# Substitutions in a minibinder against a mobilization protein

The target was a mobilization protein from the Terrabacteria group.

Target sequence: MDQGRSQDNKGLENERRINHLVNLVERSTRTERHLEEHSDISSSENIEHAKQVQRERKDQIENLKNIIAYGDNNSKEKHMKNTEKRFLYAEGYLNNNAHRMDNETFKNAKEKQEHRKEQLDSYR

Starting binder sequence: DPAALVAEILVEFARGEFRAPSVRERSRLSPRMRRALASALARLFRARRRSGGGRAFDSRTGREAFELYLDLVREA

Folding the sequences together gives this model.
Amino acid sequence: MDQGRSQDNKGLENERRINHLVNLVERSTRTERHLEEHSDISSSENIEHAKQVQRERKDQIENLKNIIAYGDNNSKEKHMKNTEKRFLYAEGYLNNNAHRMDNETFKNAKEKQEHRKEQLDSYR
Amino acid sequence: DPAALVAEILVEFARGEFRAPSVRERSRLSPRMRRALASALARLFRARRRSGGGRAFDSRTGREAFELYLDLVREA
Repeated sequence: MDQGRSQDNKGLENERRINHLVNLVERSTRTERHLEEHSDISSSENIEHAKQVQRERKDQIENLKNIIAYGDNNSKEKHMKNTEKRFLYAEGYLNNNAHRMDNETFKNAKEKQEHRKEQLDSYR
Repeated sequence: DPAALVAEILVEFARGEFRAPSVRERSRLSPRMRRALASALARLFRARRRSGGGRAFDSRTGREAFELYLDLVREA
């Protein structure tokens, strides 16, 4: 079993992934700057298209960061574990602090917890 | 782990949440990774720069990123 070769291949893959991540962040930065400078003179259709591209790019950026940090094979399991941590932490916070929250804030937090629960159920 | 640090820096920059790595964290980057990070920051500053000669960054996040870039260039 060639452990040295396996480490070299992982290192090369992460270098390619970092290069791709830089390109995505650069494109995201250029588009954000363009929107800041030209939103008042561009058509609303062009603005909404650029915003949609930015949303998709931000999702790609986050996914690529997770692959670099945690590896491709563990991405789903890591997301599940992170969602579970957030669910448990927020549930405890709500149980202890609901009496001090306004109704709309509490309602929004409960909706987030329901969505997290649905996500956790879907991973099983 | 060095690749994960670089990825986190770039994502934090994209979110406007950039935090400069500590000297200890930065010292663990290989020379190759330091050059890649410096090159990435230079590209991001150019991408942020507006037409007409305005400043690339006015935020604390931008100033911290620019100082990291200068430090990486000096170390090279």

All structures and effects described here came from computation, and none was measured in an experiment.

1. The first mutant carried F13P in helix 1 of the binder, where the phenylalanine had only grazed target V25 and T29. Against the starting design, which served as the reference, the modelled interface deteriorated sharply. No reliable binding pose emerged. Proline lacks the backbone NH that a helix uses for hydrogen bonding, so distortion of helix 1 probably mattered more than the loss of two faint contacts.

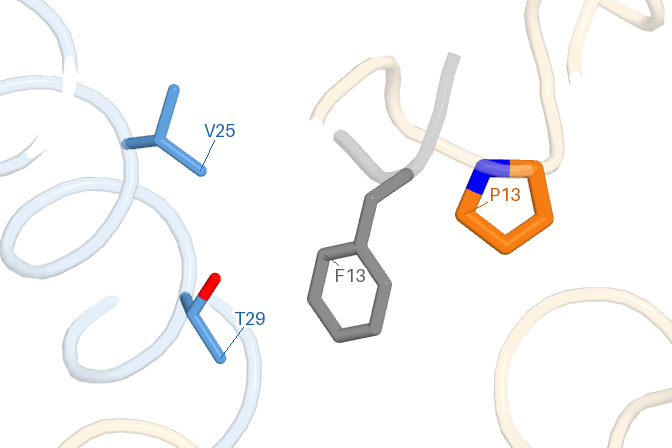
F13P overlaid on the reference pose near target V25 and T29, with the old side chain gray, the new one orange and target residues blue. Only one of the repeated predictions is pictured each time, with dashes for its possible hydrogen bonds; the discussion ignores those that don't recur across predictions.

2. A14L+R32H+R48H altered helices 1 and 3. Binder A14 had rested on target V25, and binder R32 had formed a salt bridge with target E15. Binder R48 had lain against target T29, with a salt bridge to target E36 and a backbone hydrogen bond to the like-charged target R33. The mutant came out behind in the prediction, and its placement was uncertain. Histidine, short and mostly neutral, likely sustained neither salt bridge, although crowding by leucine may also have contributed.

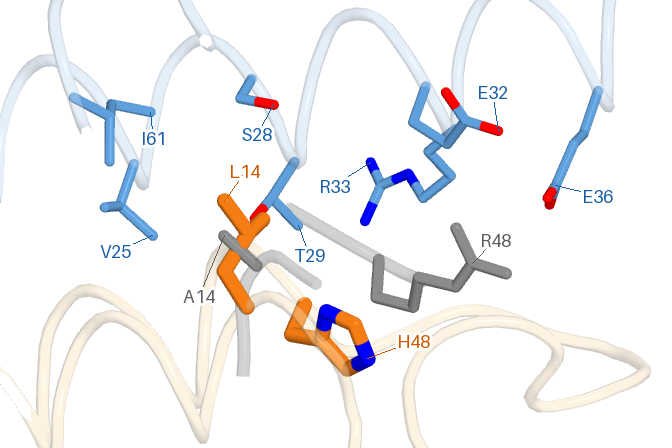
R48H and A14L among target residues including V25, T29, R33 and E36.

3. L44K replaced a helix 3 leucine that had sat against target V25 and E26. The predicted effect was strongly negative, and the binder had no well-defined position. A lysine beside a glutamate might look attractive, but the leucine had probably been covering the valine and the nonpolar stem of the glutamate, a costly place to bury a charge.

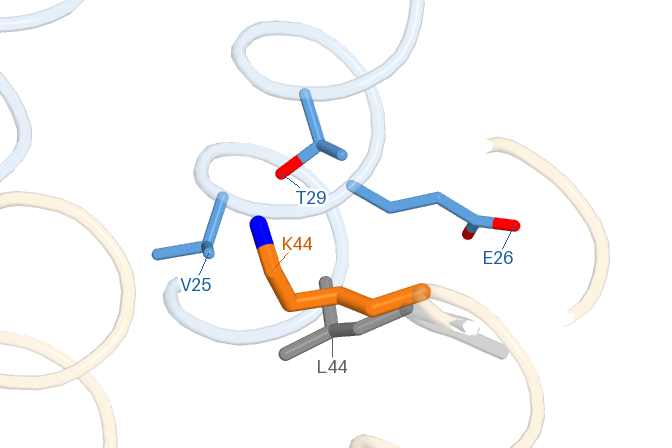
L44K superimposed on the reference pose beside target V25, E26 and T29.

4. A4M+A7E enlarged two alanines in helix 1: A4 had touched target A69, and A7 had nestled against target K65 and I68. This mutant fell far behind in the prediction, with no dependable pose. Alanine lets helices approach closely, so either longer side chain may have held them apart, outweighing any attraction between the new glutamate and target K65.

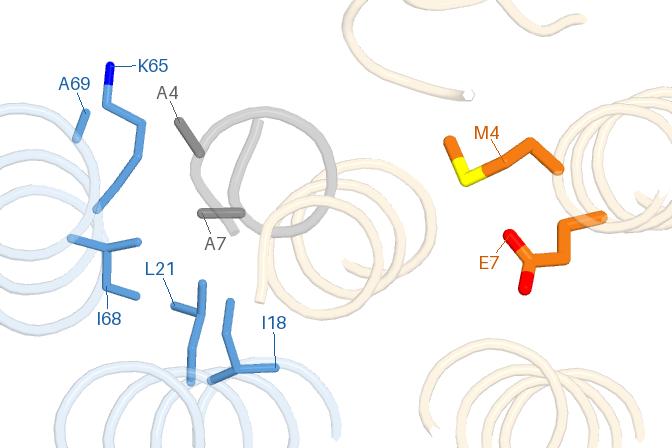
A7E and A4M on the reference pose, with target I18, L21, K65, I68 and A69.

5. In R15A+L44F+S51D, the binder's arginine had paired with target E62, its leucine had contacted target V25 and E26, and its loop serine had brushed target E37. The modelled interface deteriorated greatly, and no new contacts could be trusted. A deleted salt bridge, a bulky ring and an acid placed near another acid were all plausible causes.

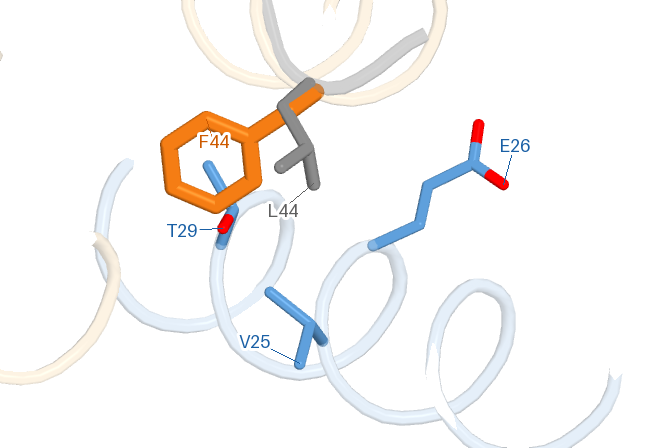
L44F overlaid on the reference pose near target V25, E26 and T29.

6. V6I+G52S+G62T changed a helix 1 valine that had leaned on target I18, plus two glycines, in a loop and helix 4, with no lasting target contact. The predicted effect was positive, and this mutant became the reference. Binder I6 still met target I18, while S52 and T62 of the binder stayed off the interface. The extra carbon may have filled space better, or replacing glycines may have steadied the fold; the contacts did not settle the matter.

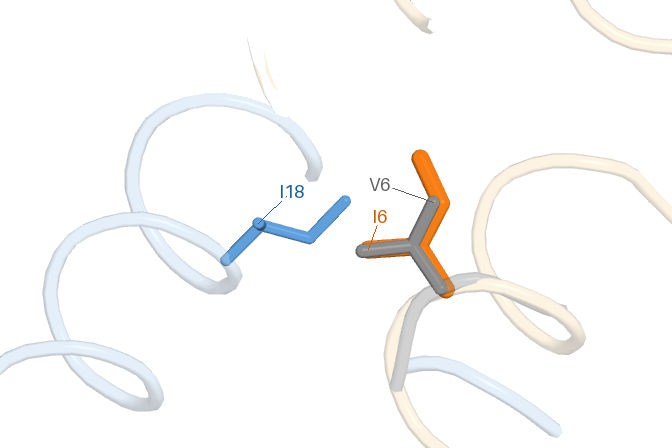
V6I beside target I18.

7. F13W+D58E exchanged the phenylalanine that had skimmed target V25 and T29, along with a loop aspartate that had no regular partner on the target. The modelled interface improved, and both substitutions joined the reference. Binder W13 pressed against target V25 and hydrogen-bonded to target T29. Elsewhere, binder V11 regained a contact with target I61 seen in the starting design, and binder R50 no longer sat close to the like-charged target R33. Tryptophan, with its broad ring and NH donor, was the likelier contributor, though it was not tested alone.

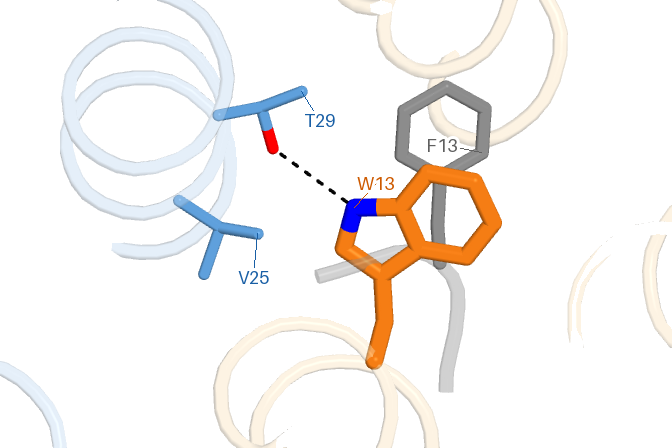
F13W with target V25 and T29.

8. E8S+V11M lay in helix 1, where E8 had made only slight contact with target K65, and V11 had fitted against target I61 and K65. The mutant came out far behind in the prediction and could not be placed with confidence. Methionine may have been too long for the space valine occupied, while serine gave up a possible attraction to the target lysine.

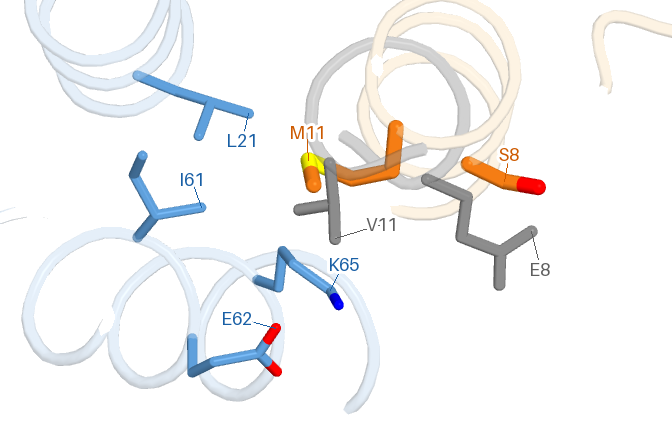
V11M and E8S near target L21, I61, E62 and K65.

9. L44K+R48Y replaced the binder leucine on target V25 and E26 and an arginine that, in this reference, only lightly met target T29 and R33. The predicted effect was heavily negative, leaving no credible pose. L44K alone had done similar harm in mutant 3, so the lysine could have been sufficient, and little could be learned about the tyrosine.

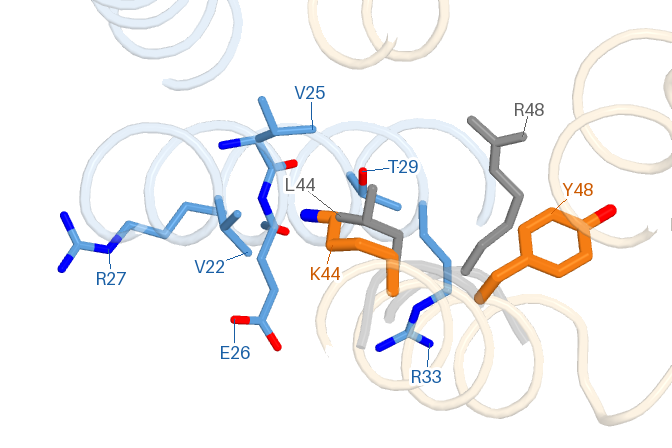
L44K and R48Y on the reference pose, with target residues including V25, E26, T29 and R33.

10. A40T changed a single helix 3 alanine that had rested against target V22. The modelled interface deteriorated severely, and the binder's position became uncertain. Threonine adds a hydroxyl and branches right next to the backbone, which also makes it a poorer helix former. The result suggested a snug nonpolar contact with little spare room.

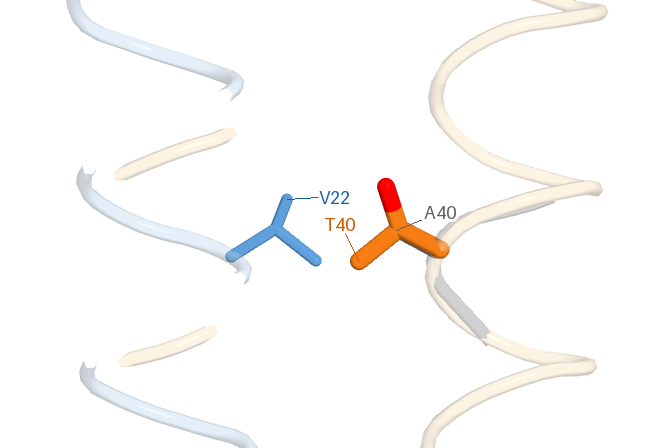
A40T superimposed on the reference pose next to target V22.

11. R32E+A40E put two acids into helix 3, replacing the arginine salt-bridged to target E15 and the alanine on target V22. In the prediction this pair finished far behind, without a settled pose. Binder E32 probably repelled target E15, and binder E40 would have pushed a larger, charged group against a nonpolar valine.

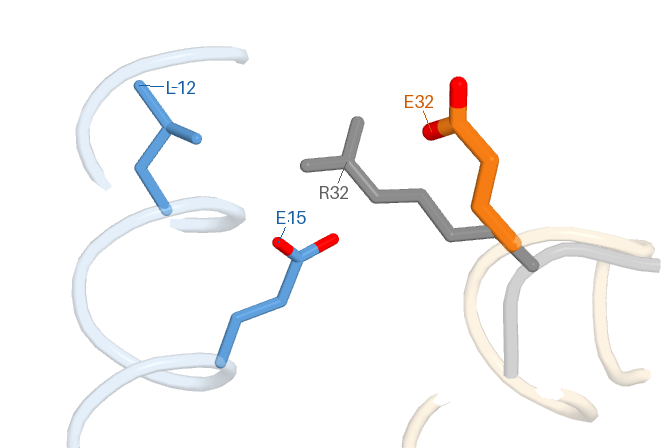
R32E overlaid on the reference pose near target L12 and E15.

12. R32F+L44M removed the binder arginine that both lay along target E15 and paired with its charge, and the leucine covering target V25 and E26. The predicted effect was strongly negative. No convincing arrangement of the chains was found. Phenylalanine could not form the salt bridge, a likely cost, but flexible methionine may also have fitted less well than leucine.

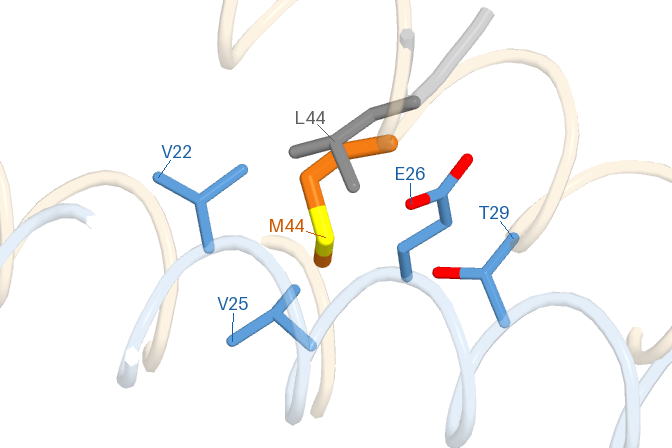
L44M on the reference pose with target V22, V25, E26 and T29.

13. A7D+R32K changed the binder alanine tucked against target K65 and I68 and the arginine partnered with target E15. The modelled interface deteriorated markedly, and its contacts could no longer be assigned. Lysine preserved the positive charge, so suspicion fell more on aspartate, a poor helix former placed beside a target isoleucine. Lysine's shorter reach could not be excluded as a cause.

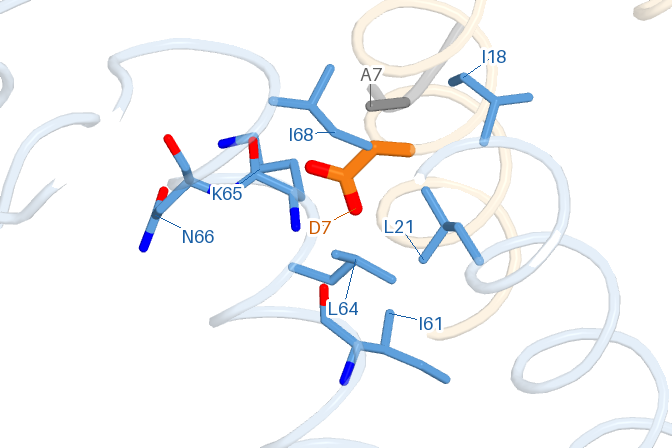
A7D on the reference pose among target residues including L21, K65 and I68.

14. A7I+R32Y+L44T affected three binder contacts: the alanine's with target K65 and I68, the arginine's with target E15, and the leucine's with target V25 and E26. The mutant landed far behind in the prediction and lacked a trustworthy pose. Isoleucine may have overfilled one site while threonine underfilled another, and tyrosine offered no positive charge to the target glutamate.

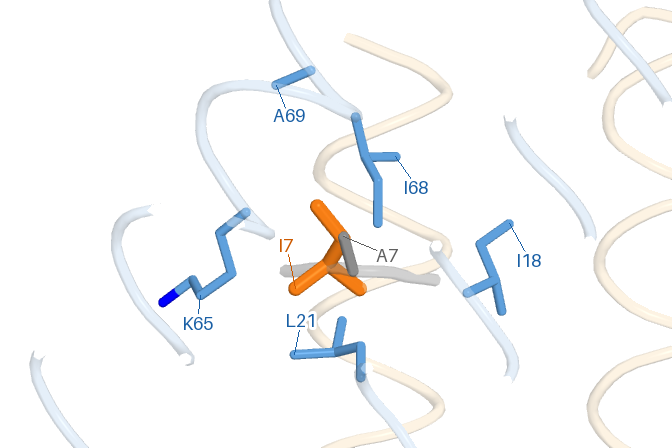
A7I with target I18, L21, K65, I68 and A69.

15. W13L+S51E+E58F replaced the binder tryptophan that had covered target V25 and hydrogen-bonded to target T29. Of the two loop residues, S51 had grazed target R33 and E37, and E58 had made no persistent contact. The predicted effect was large and negative, with no clear docking position. Leucine has neither the ring nor its hydrogen-bond donor, so the result was consistent with a role for tryptophan, though the loop substitutions clouded that reading.

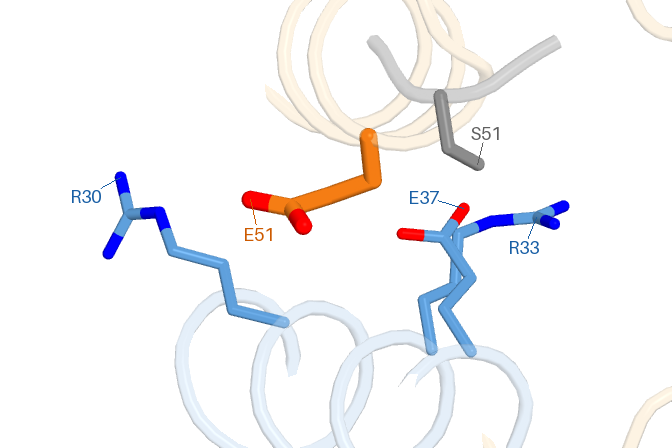
S51E near target R30, R33 and E37.

16. R32Y+R43H+L44Y was confined to helix 3. Binder R43 had lain across target V22 and E26, hydrogen-bonding to target N23 and forming a salt bridge with that same E26. Binder R32 had paired with target E15, and binder L44 had met target V25 and E26. The modelled interface deteriorated drastically, leaving the pose unresolved. Three rigid rings probably could not reproduce two long-reaching charges and a close nonpolar fit.

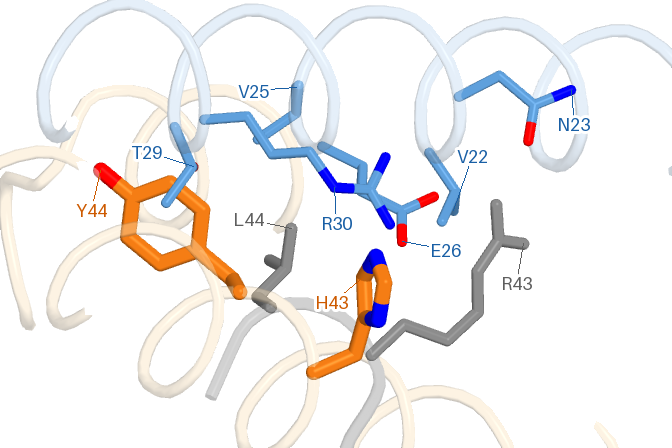
R43H and L44Y on the reference pose, with target residues including V22, N23, V25 and E26.

17. A7L+V11Q+A47L enlarged three small binder residues. A7 had contacted target K65 and I68, V11 had contacted target I61 and K65, and A47 had sat on target T29 with a backbone hydrogen bond to target R33. The mutant came out far behind in the prediction, and no pose was dependable. The leucines may have wedged the helices apart, while glutamine brought a polar group to a largely nonpolar contact.

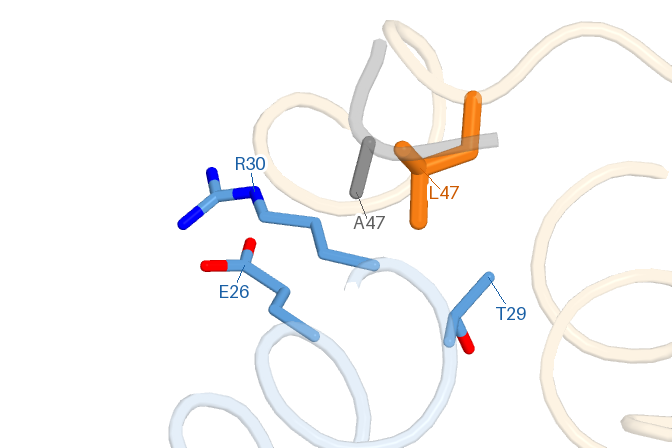
A47L beside target E26, T29 and R30.

18. A20E+L37A changed a loop alanine and a helix 3 leucine, neither of which had consistently touched the target. The predicted effect was strongly negative, and the binder could not be positioned reliably. Interface contacts did not explain this. One possibility was that the leucine had supported the binder's own fold.

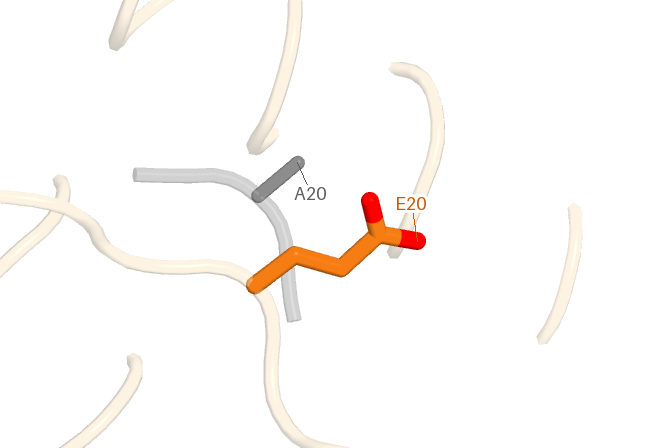
A20E, with no target residue near enough to be drawn.

19. T61R replaced a helix 4 threonine that had made no sustained contact with the target. The modelled interface improved, and the substitution entered the reference. Binder R61 formed a salt bridge with target E32. Binder R48 also gained bridges to target E32 and E36, while binder L10 lost a contact with target V22. Arginine's length and charge apparently let it reach an acidic patch that threonine could not.

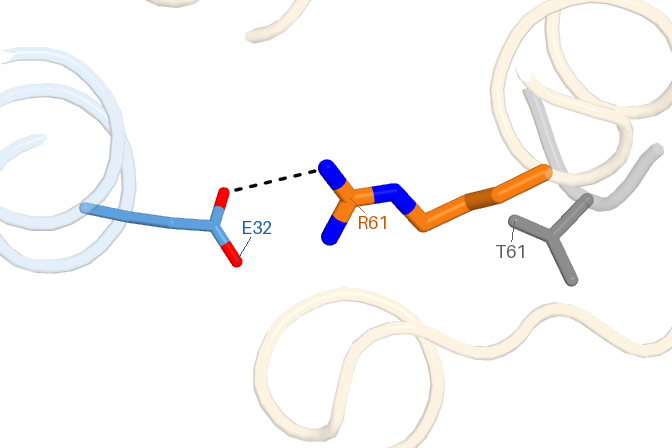
T61R with target E32.

The best design was mutant 19, which carried V6I+F13W+G52S+D58E+T61R+G62T. It came out far ahead of the starting design in the prediction, with a confidently modelled interface.

Final binder sequence: DPAALIAEILVEWARGEFRAPSVRERSRLSPRMRRALASALARLFRARRRSSGGRAFESRRTREAFELYLDLVREA

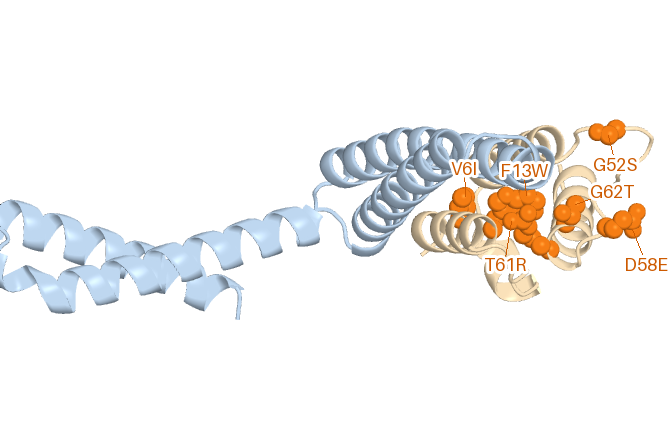
The whole final complex, with the target pale blue, the binder pale orange and side chains that differ from the start as orange spheres.

For this target, the predictions favored a closely fitted nonpolar face on binder helices 1 and 3. Medium-sized aliphatic side chains carried much of it: binder I6 on target I18, L10 on target L21, V11 on target I61 and K65, and L44 on target V25 and E26. Binder W13 supplied a ring and a hydrogen bond at target V25 and T29. Alanine suited binder position 40 and probably positions 4, 7, 14 and 47, although those four were changed only in combinations.

Around that face, the predictions favored arginines that reached the target's glutamates: binder R15 to target E62, R32 to target E15, R43 to target E26, R48 to target E32 and E36, and R61 to target E32. Only the arginine at binder position 61 was tested on its own. The clearest things to avoid in the binder were proline at 13, threonine at 40 and lysine at 44. The combined mutants also argued, less directly, against enlarging the interface alanines, removing the paired arginines, or assuming that a residue away from the interface was free to change.